Interviewer: The target is a bacterial DUF4926 domain-containing protein, possibly just one domain of it: MKLLDVVALLEDLPELGLYRGQVGTIVEQYEPTVFEVEFSDNTGQAYALETLREEQLMVLHHYPLEPNKIAS

The starting nanobody, numbered sequentially along its chain: QVQLVESGGGLVQAGDSLRVSCAGSGFTSSIKRMGWFRQAPGKEREFVASISRRGRTLYADSVRGRFTISRDNAESMMYLQMNSLKPEDTAVYYCAARAAPSDRTKSPEGYDYWGQGTQVTVSS

Designer: Every structure and outcome here is computed by prediction rather than measured.

Interviewer: The first trial is S102Y, in the binder's CDR3. Which way, if any, does it move binding?

Designer: Downward, in the prediction. Neither the start nor this bulkier variant has a reliable placement on the target, so contacts can't tell us why.

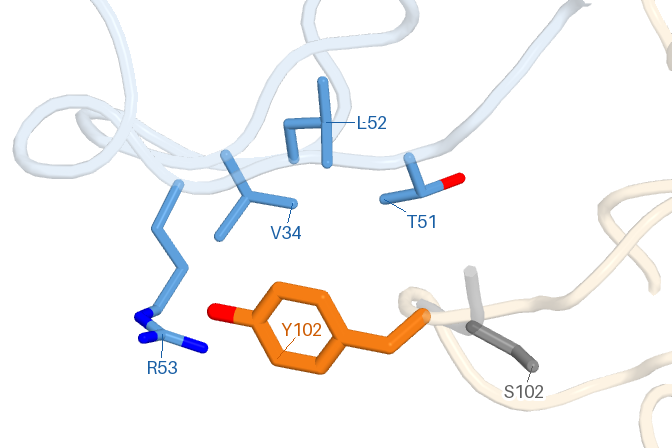
S102Y near target V34, T51, L52 and R53, with the old side chain gray, the new one orange and target residues blue. Here and below, any dashes link polar atoms that lie close in one sampled model; the discussion ignores those that don't recur across predictions.

Interviewer: Where does T105I, also in CDR3, stand against the baseline?

Designer: Behind it, as modelled. Isoleucine removes a hydroxyl that could form hydrogen bonds, but the placement is too uncertain to blame that.

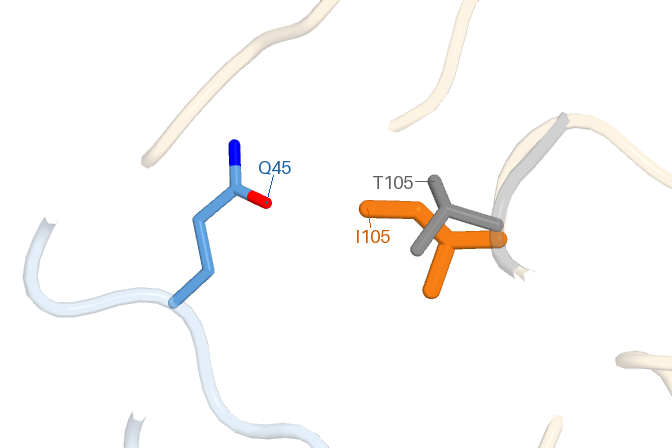
T105I near target Q45, with the old binder overlaid on the new pose.

Interviewer: After R33A in CDR1, how well does it bind?

Designer: Less well than before, by prediction. A long, positive side chain is gone, with no dependable pose to show what it did.

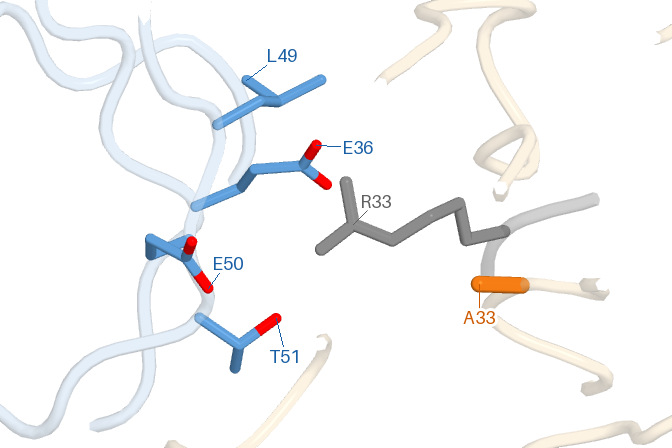
R33A near target E36, L49, E50 and T51.

Interviewer: S52D and R53K in CDR2, with R104L in CDR3: keep or toss?

Designer: Toss; predicted binding worsens. The binder becomes more negative, which may suit this acidic target poorly, but the pose remains unresolved.

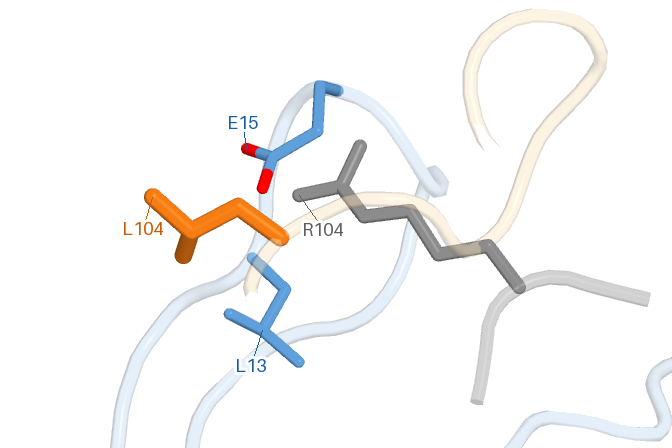
R104L near target L13 and E15, with the old binder overlaid on the new pose.

Interviewer: Does S102T move binding either way?

Designer: It is predicted to stay put. Threonine remains small and polar, though there are still no trustworthy contacts. The start stays our baseline.

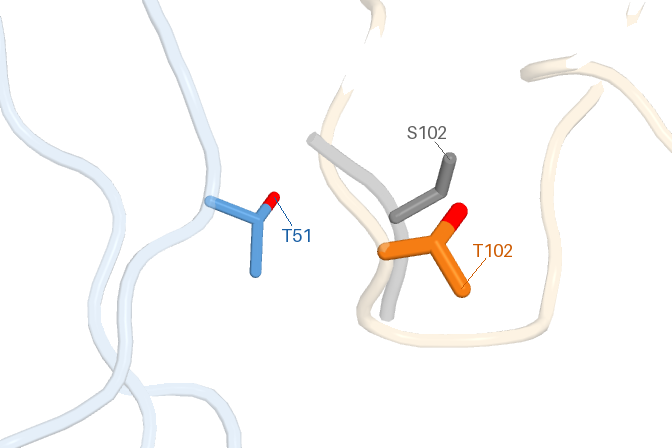
S102T near target T51.

Interviewer: Where do K32L in CDR1 and D103S in CDR3 leave it?

Designer: Ahead in predicted binding, and both enter the baseline. A credible pose emerges, with L32 against the target's Y30 and S103 against its L16. Losing the aspartate may ease repulsion from nearby target glutamates, but this trial can't separate the changes.

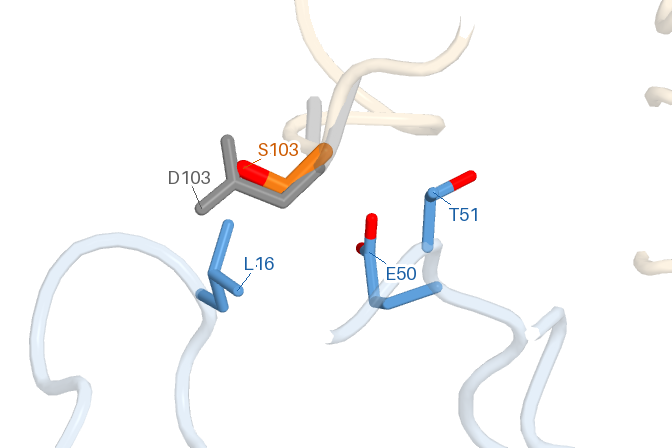
D103S near target L16, E50 and T51.

Interviewer: How well does it bind with K106R and S107L in CDR3?

Designer: Less well, the prediction says. K106 hydrogen-bonds to the backbone of target Y47, while S107 has no consistent partner. The variant loses its clear placement, and I can't say which change is responsible.

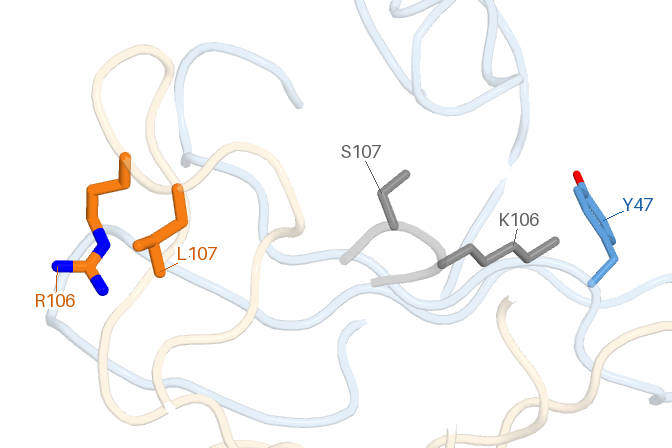
K106R and S107L near target Y47, with the variant overlaid on the earlier pose.

Interviewer: R54Y in CDR2, plus S102R: keep or toss?

Designer: Either; predicted binding is about the same, so the baseline stays. Tyrosine still rests on target E28 but drops the backbone hydrogen bond to it. The binder's S52 also loses its bond to E28, and P101 its packing on target V34. Position 102 still bonds to target T51 through its backbone, which may explain why arginine is tolerated.

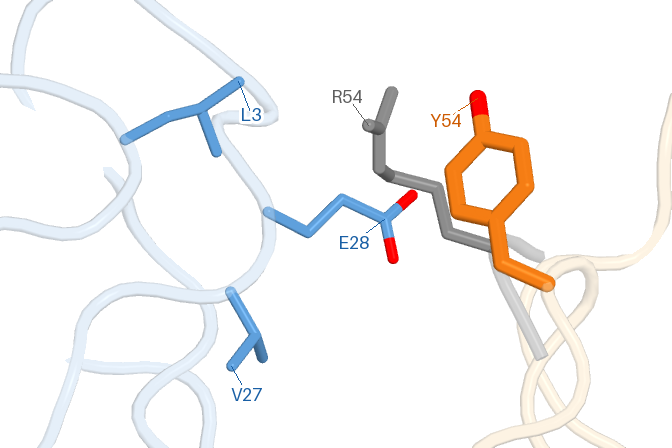
R54Y near target L3, V27 and E28.

Interviewer: Which way do R53K and R56K in CDR2, with T105W, move binding?

Designer: Sharply downward in the prediction, leaving no reliable pose. In the baseline, R53 only grazes the target, but R56 lies on target V27 and L49 and forms a salt bridge with E38. T105 hydrogen-bonds to target E50 and the backbone of L49. Tryptophan may crowd that strand, though the lysines could contribute too.

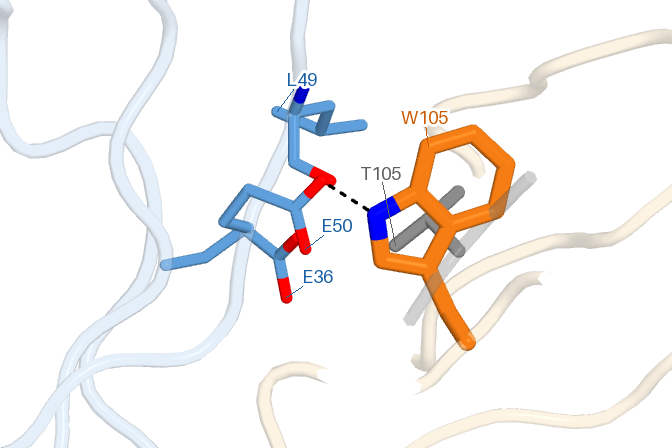
T105W near target E36, L49 and E50.

Interviewer: Where does a CDR3 with P101L, S102R and K106H stand?

Designer: Behind the baseline, as computed, and its placement is uncertain. Baseline P101 packs against target Y30 and V34, while S102 and K106 bond to T51 and Y47. S102R was tolerated earlier, so I suspect losing the rigid proline or the lysine's reach.

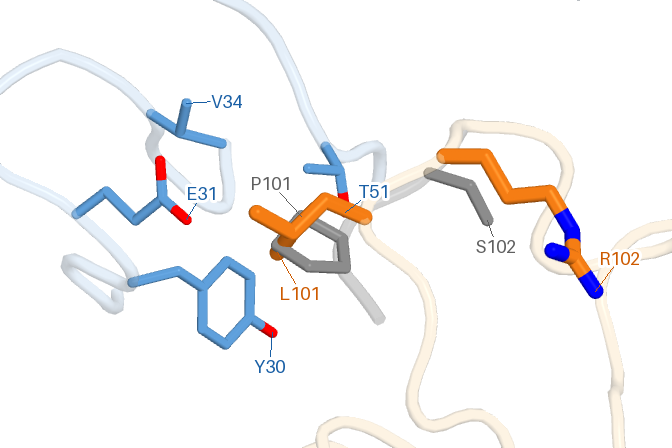
P101L and S102R near target Y30, E31, V34 and T51.

Interviewer: After reverting with L32K, how well does it bind?

Designer: About as well as before, by prediction, and leucine stays. Lysine also leans on target Y30, presumably through its hydrocarbon stretch. This variant is the start plus D103S alone, which points to that change as the source of the earlier gain.

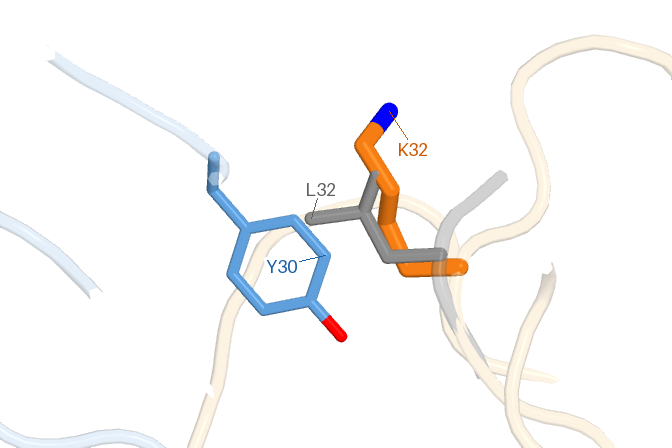
L32K near target Y30.

Interviewer: R33I with R98Q in CDR3: keep or toss?

Designer: Either; predicted binding holds level, and neither is adopted. The salt bridge from R33 to target E36 goes, as does the hydrogen bond from R98 to target T51. The binder's S52 and R54 lose bonds to target E28, and L58 leaves target L49, while R53 settles against E28. Those lost contacts appear dispensable here.

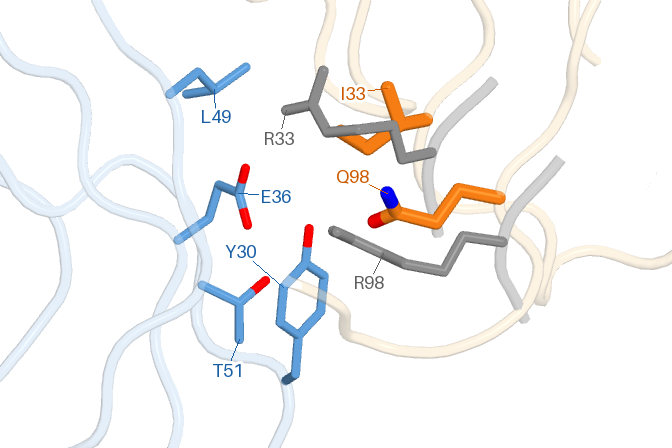
R33I and R98Q near target Y30, E36, L49 and T51.

Interviewer: Which way does R33I move binding when joined by R104G and K106R?

Designer: Upward in the prediction, and all three are carried forward. I33 again gives up the salt bridge, and R53 again settles on target E28. G104 loses arginine's packing on target E15 and L16 but retains the backbone bond to E50, and R106 still bonds to Y47. Other hydrogen bonds to E28 and E50 disappear, so the contacts don't readily explain the gain. Glycine may let the loop fit better, but no change is isolated.

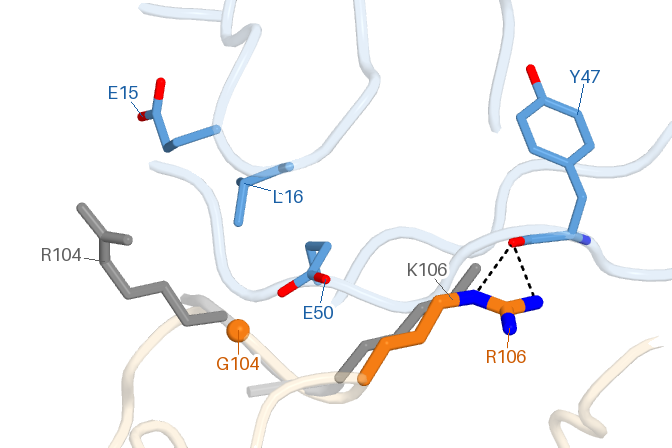
R104G and K106R near target E15, L16, Y47 and E50.

Interviewer: Where do R53K, S102G and G104F put it?

Designer: Far behind the baseline in predicted binding, with no dependable pose. Baseline R53 has a salt bridge with target E28, while S102 and G104 make backbone bonds to T51 and E50. Changing flexibility and bulk in that stretch could disturb its alignment, and lysine may serve E28 less well.

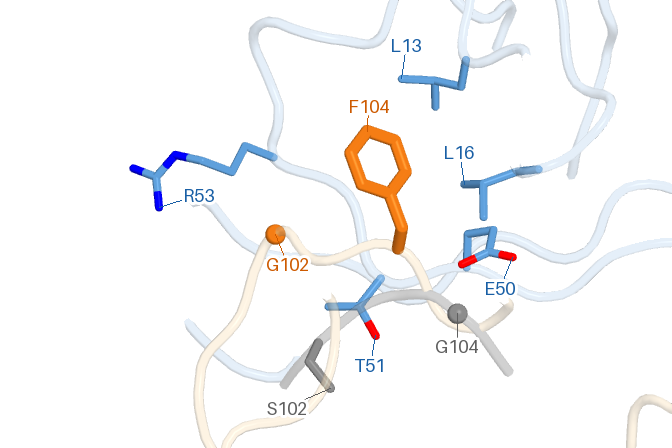
G104F and S102G near target L13, L16, E50, T51 and R53.

Interviewer: How well does it bind after S107L alone?

Designer: Better, as modelled, so L107 joins the baseline. Serine had no lasting contact, whereas leucine brushes target E15 and L16, perhaps adding a little hydrophobic cover. K106R and S107L lost ground together earlier, yet both are now in, so their surroundings seem to matter.

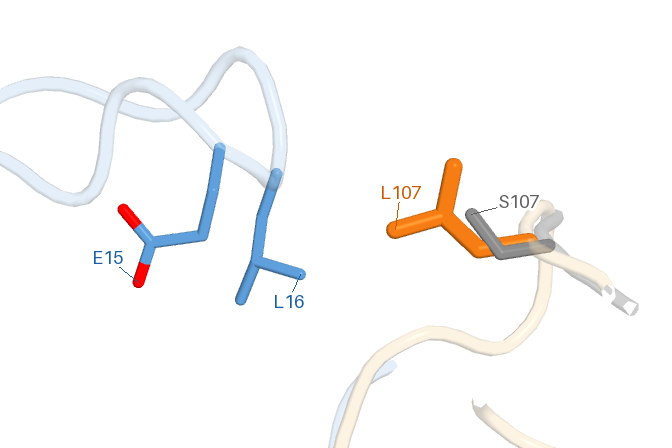
S107L near target E15 and L16.

Interviewer: G55D and T57I in CDR2: keep or toss?

Designer: Keep both; predicted binding improves. Position 55 stays clear of the target, and 57 only skims target A46 before and after. The contacts offer no explanation.

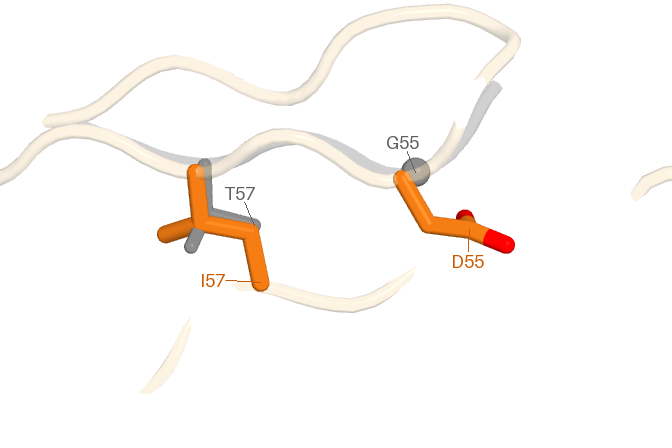
T57I and G55D, with no target residue close enough to draw.

Interviewer: Which way do I33E and R53K move binding?

Designer: Steeply downward, by prediction. K53 loses arginine's packing and salt bridge with target E28, and the binder's R56 slips off target L49. E33 no longer brushes target E36, possibly because like charges repel. Every variant containing R53K has fallen behind, though it never appears alone.

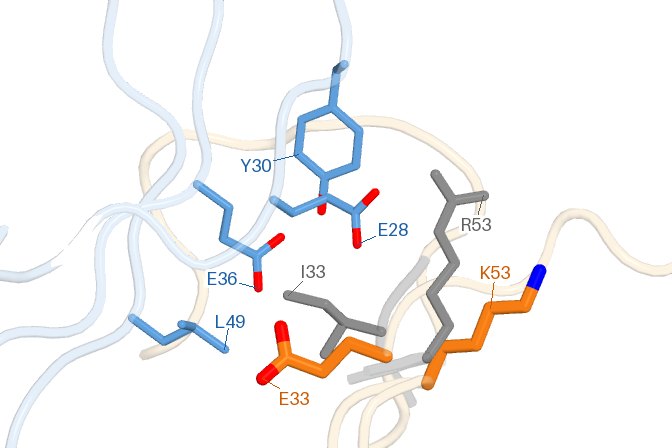
I33E and R53K near target E28, Y30, E36 and L49.

Interviewer: Where does the variant with L32I and R106K stand?

Designer: Far behind in the prediction, with its placement in doubt. Baseline L32 meets target Y30, and R106 bonds to the backbone of Y47. Isoleucine branches closer to the backbone and may fit poorly. Lysine once made that same Y47 bond, but may suit the altered loop less well.

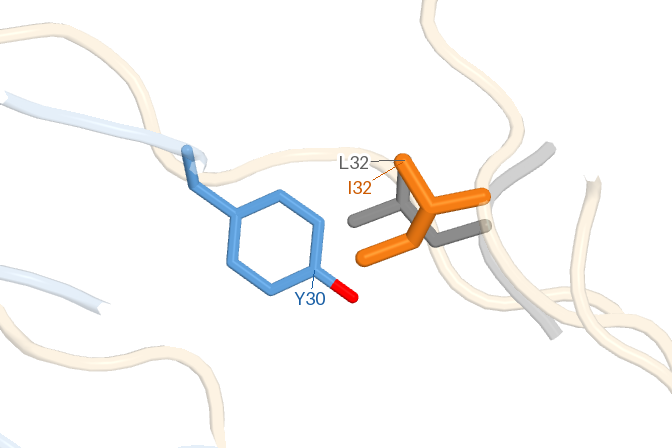
L32I near target Y30.

Interviewer: After L32G and L107F, how well does it bind?

Designer: Much less well, as computed. Glycine loses the contact with target Y30. F107 does pack against target L16, R106 gains a bond to that residue's backbone, and the binder's A100 reaches Y30. Those additions evidently don't compensate. The missing side chain at 32 is a plausible cause, though phenylalanine could share the blame.

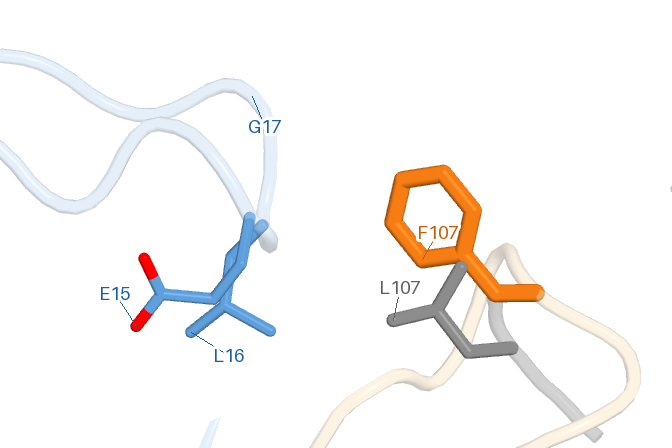
L107F near target E15, L16 and G17.

Interviewer: Which design comes out best overall?

Designer: The one carrying K32L, R33I, G55D, T57I, D103S, R104G, K106R and S107L. Its predicted binding is far better than the start's, with moderate confidence in the interface.

Its sequence is: QVQLVESGGGLVQAGDSLRVSCAGSGFTSSILIMGWFRQAPGKEREFVASISRRDRILYADSVRGRFTISRDNAESMMYLQMNSLKPEDTAVYYCAARAAPSSGTRLPEGYDYWGQGTQVTVSS

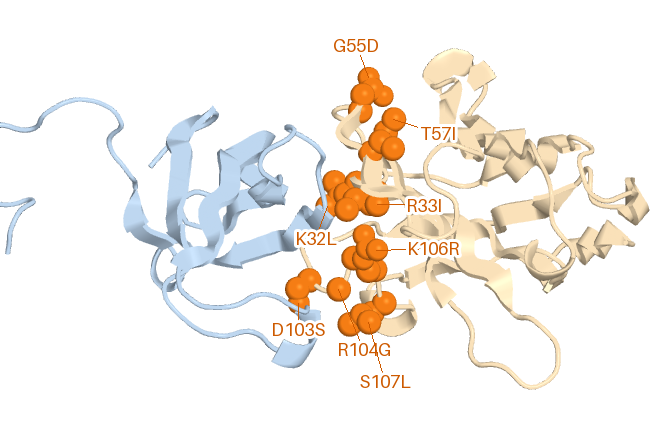
The final complex, with the target pale blue, the binder pale orange and changed side chains as orange spheres.

Interviewer: What does this target want from a binder?

Designer: The predictions favor arginines facing its acidic strands: binder R53 and R54 at target E28, R56 at E38, and R98 at E36, although 54 and 98 tolerated replacement in combined trials. They also favor nonpolar packing, with binder L32 and P101 on target Y30, and L58 along A46 to L49. Framework R64 adds a hydrogen bond to target Q45.

CDR3 follows the target's Y47 to T51 strand through hydrogen bonds that involve backbone atoms. The favored loop has small residues at 102 to 105, notably serine instead of aspartate at 103, followed by arginine at 106 and leucine at 107.

The predictions argue against tyrosine at 102 and large hydrophobic residues at 105. With less certainty, since these changes came in groups, avoid lysine at 53, glutamate at 33, phenylalanine at 104, and glycine or isoleucine at 32.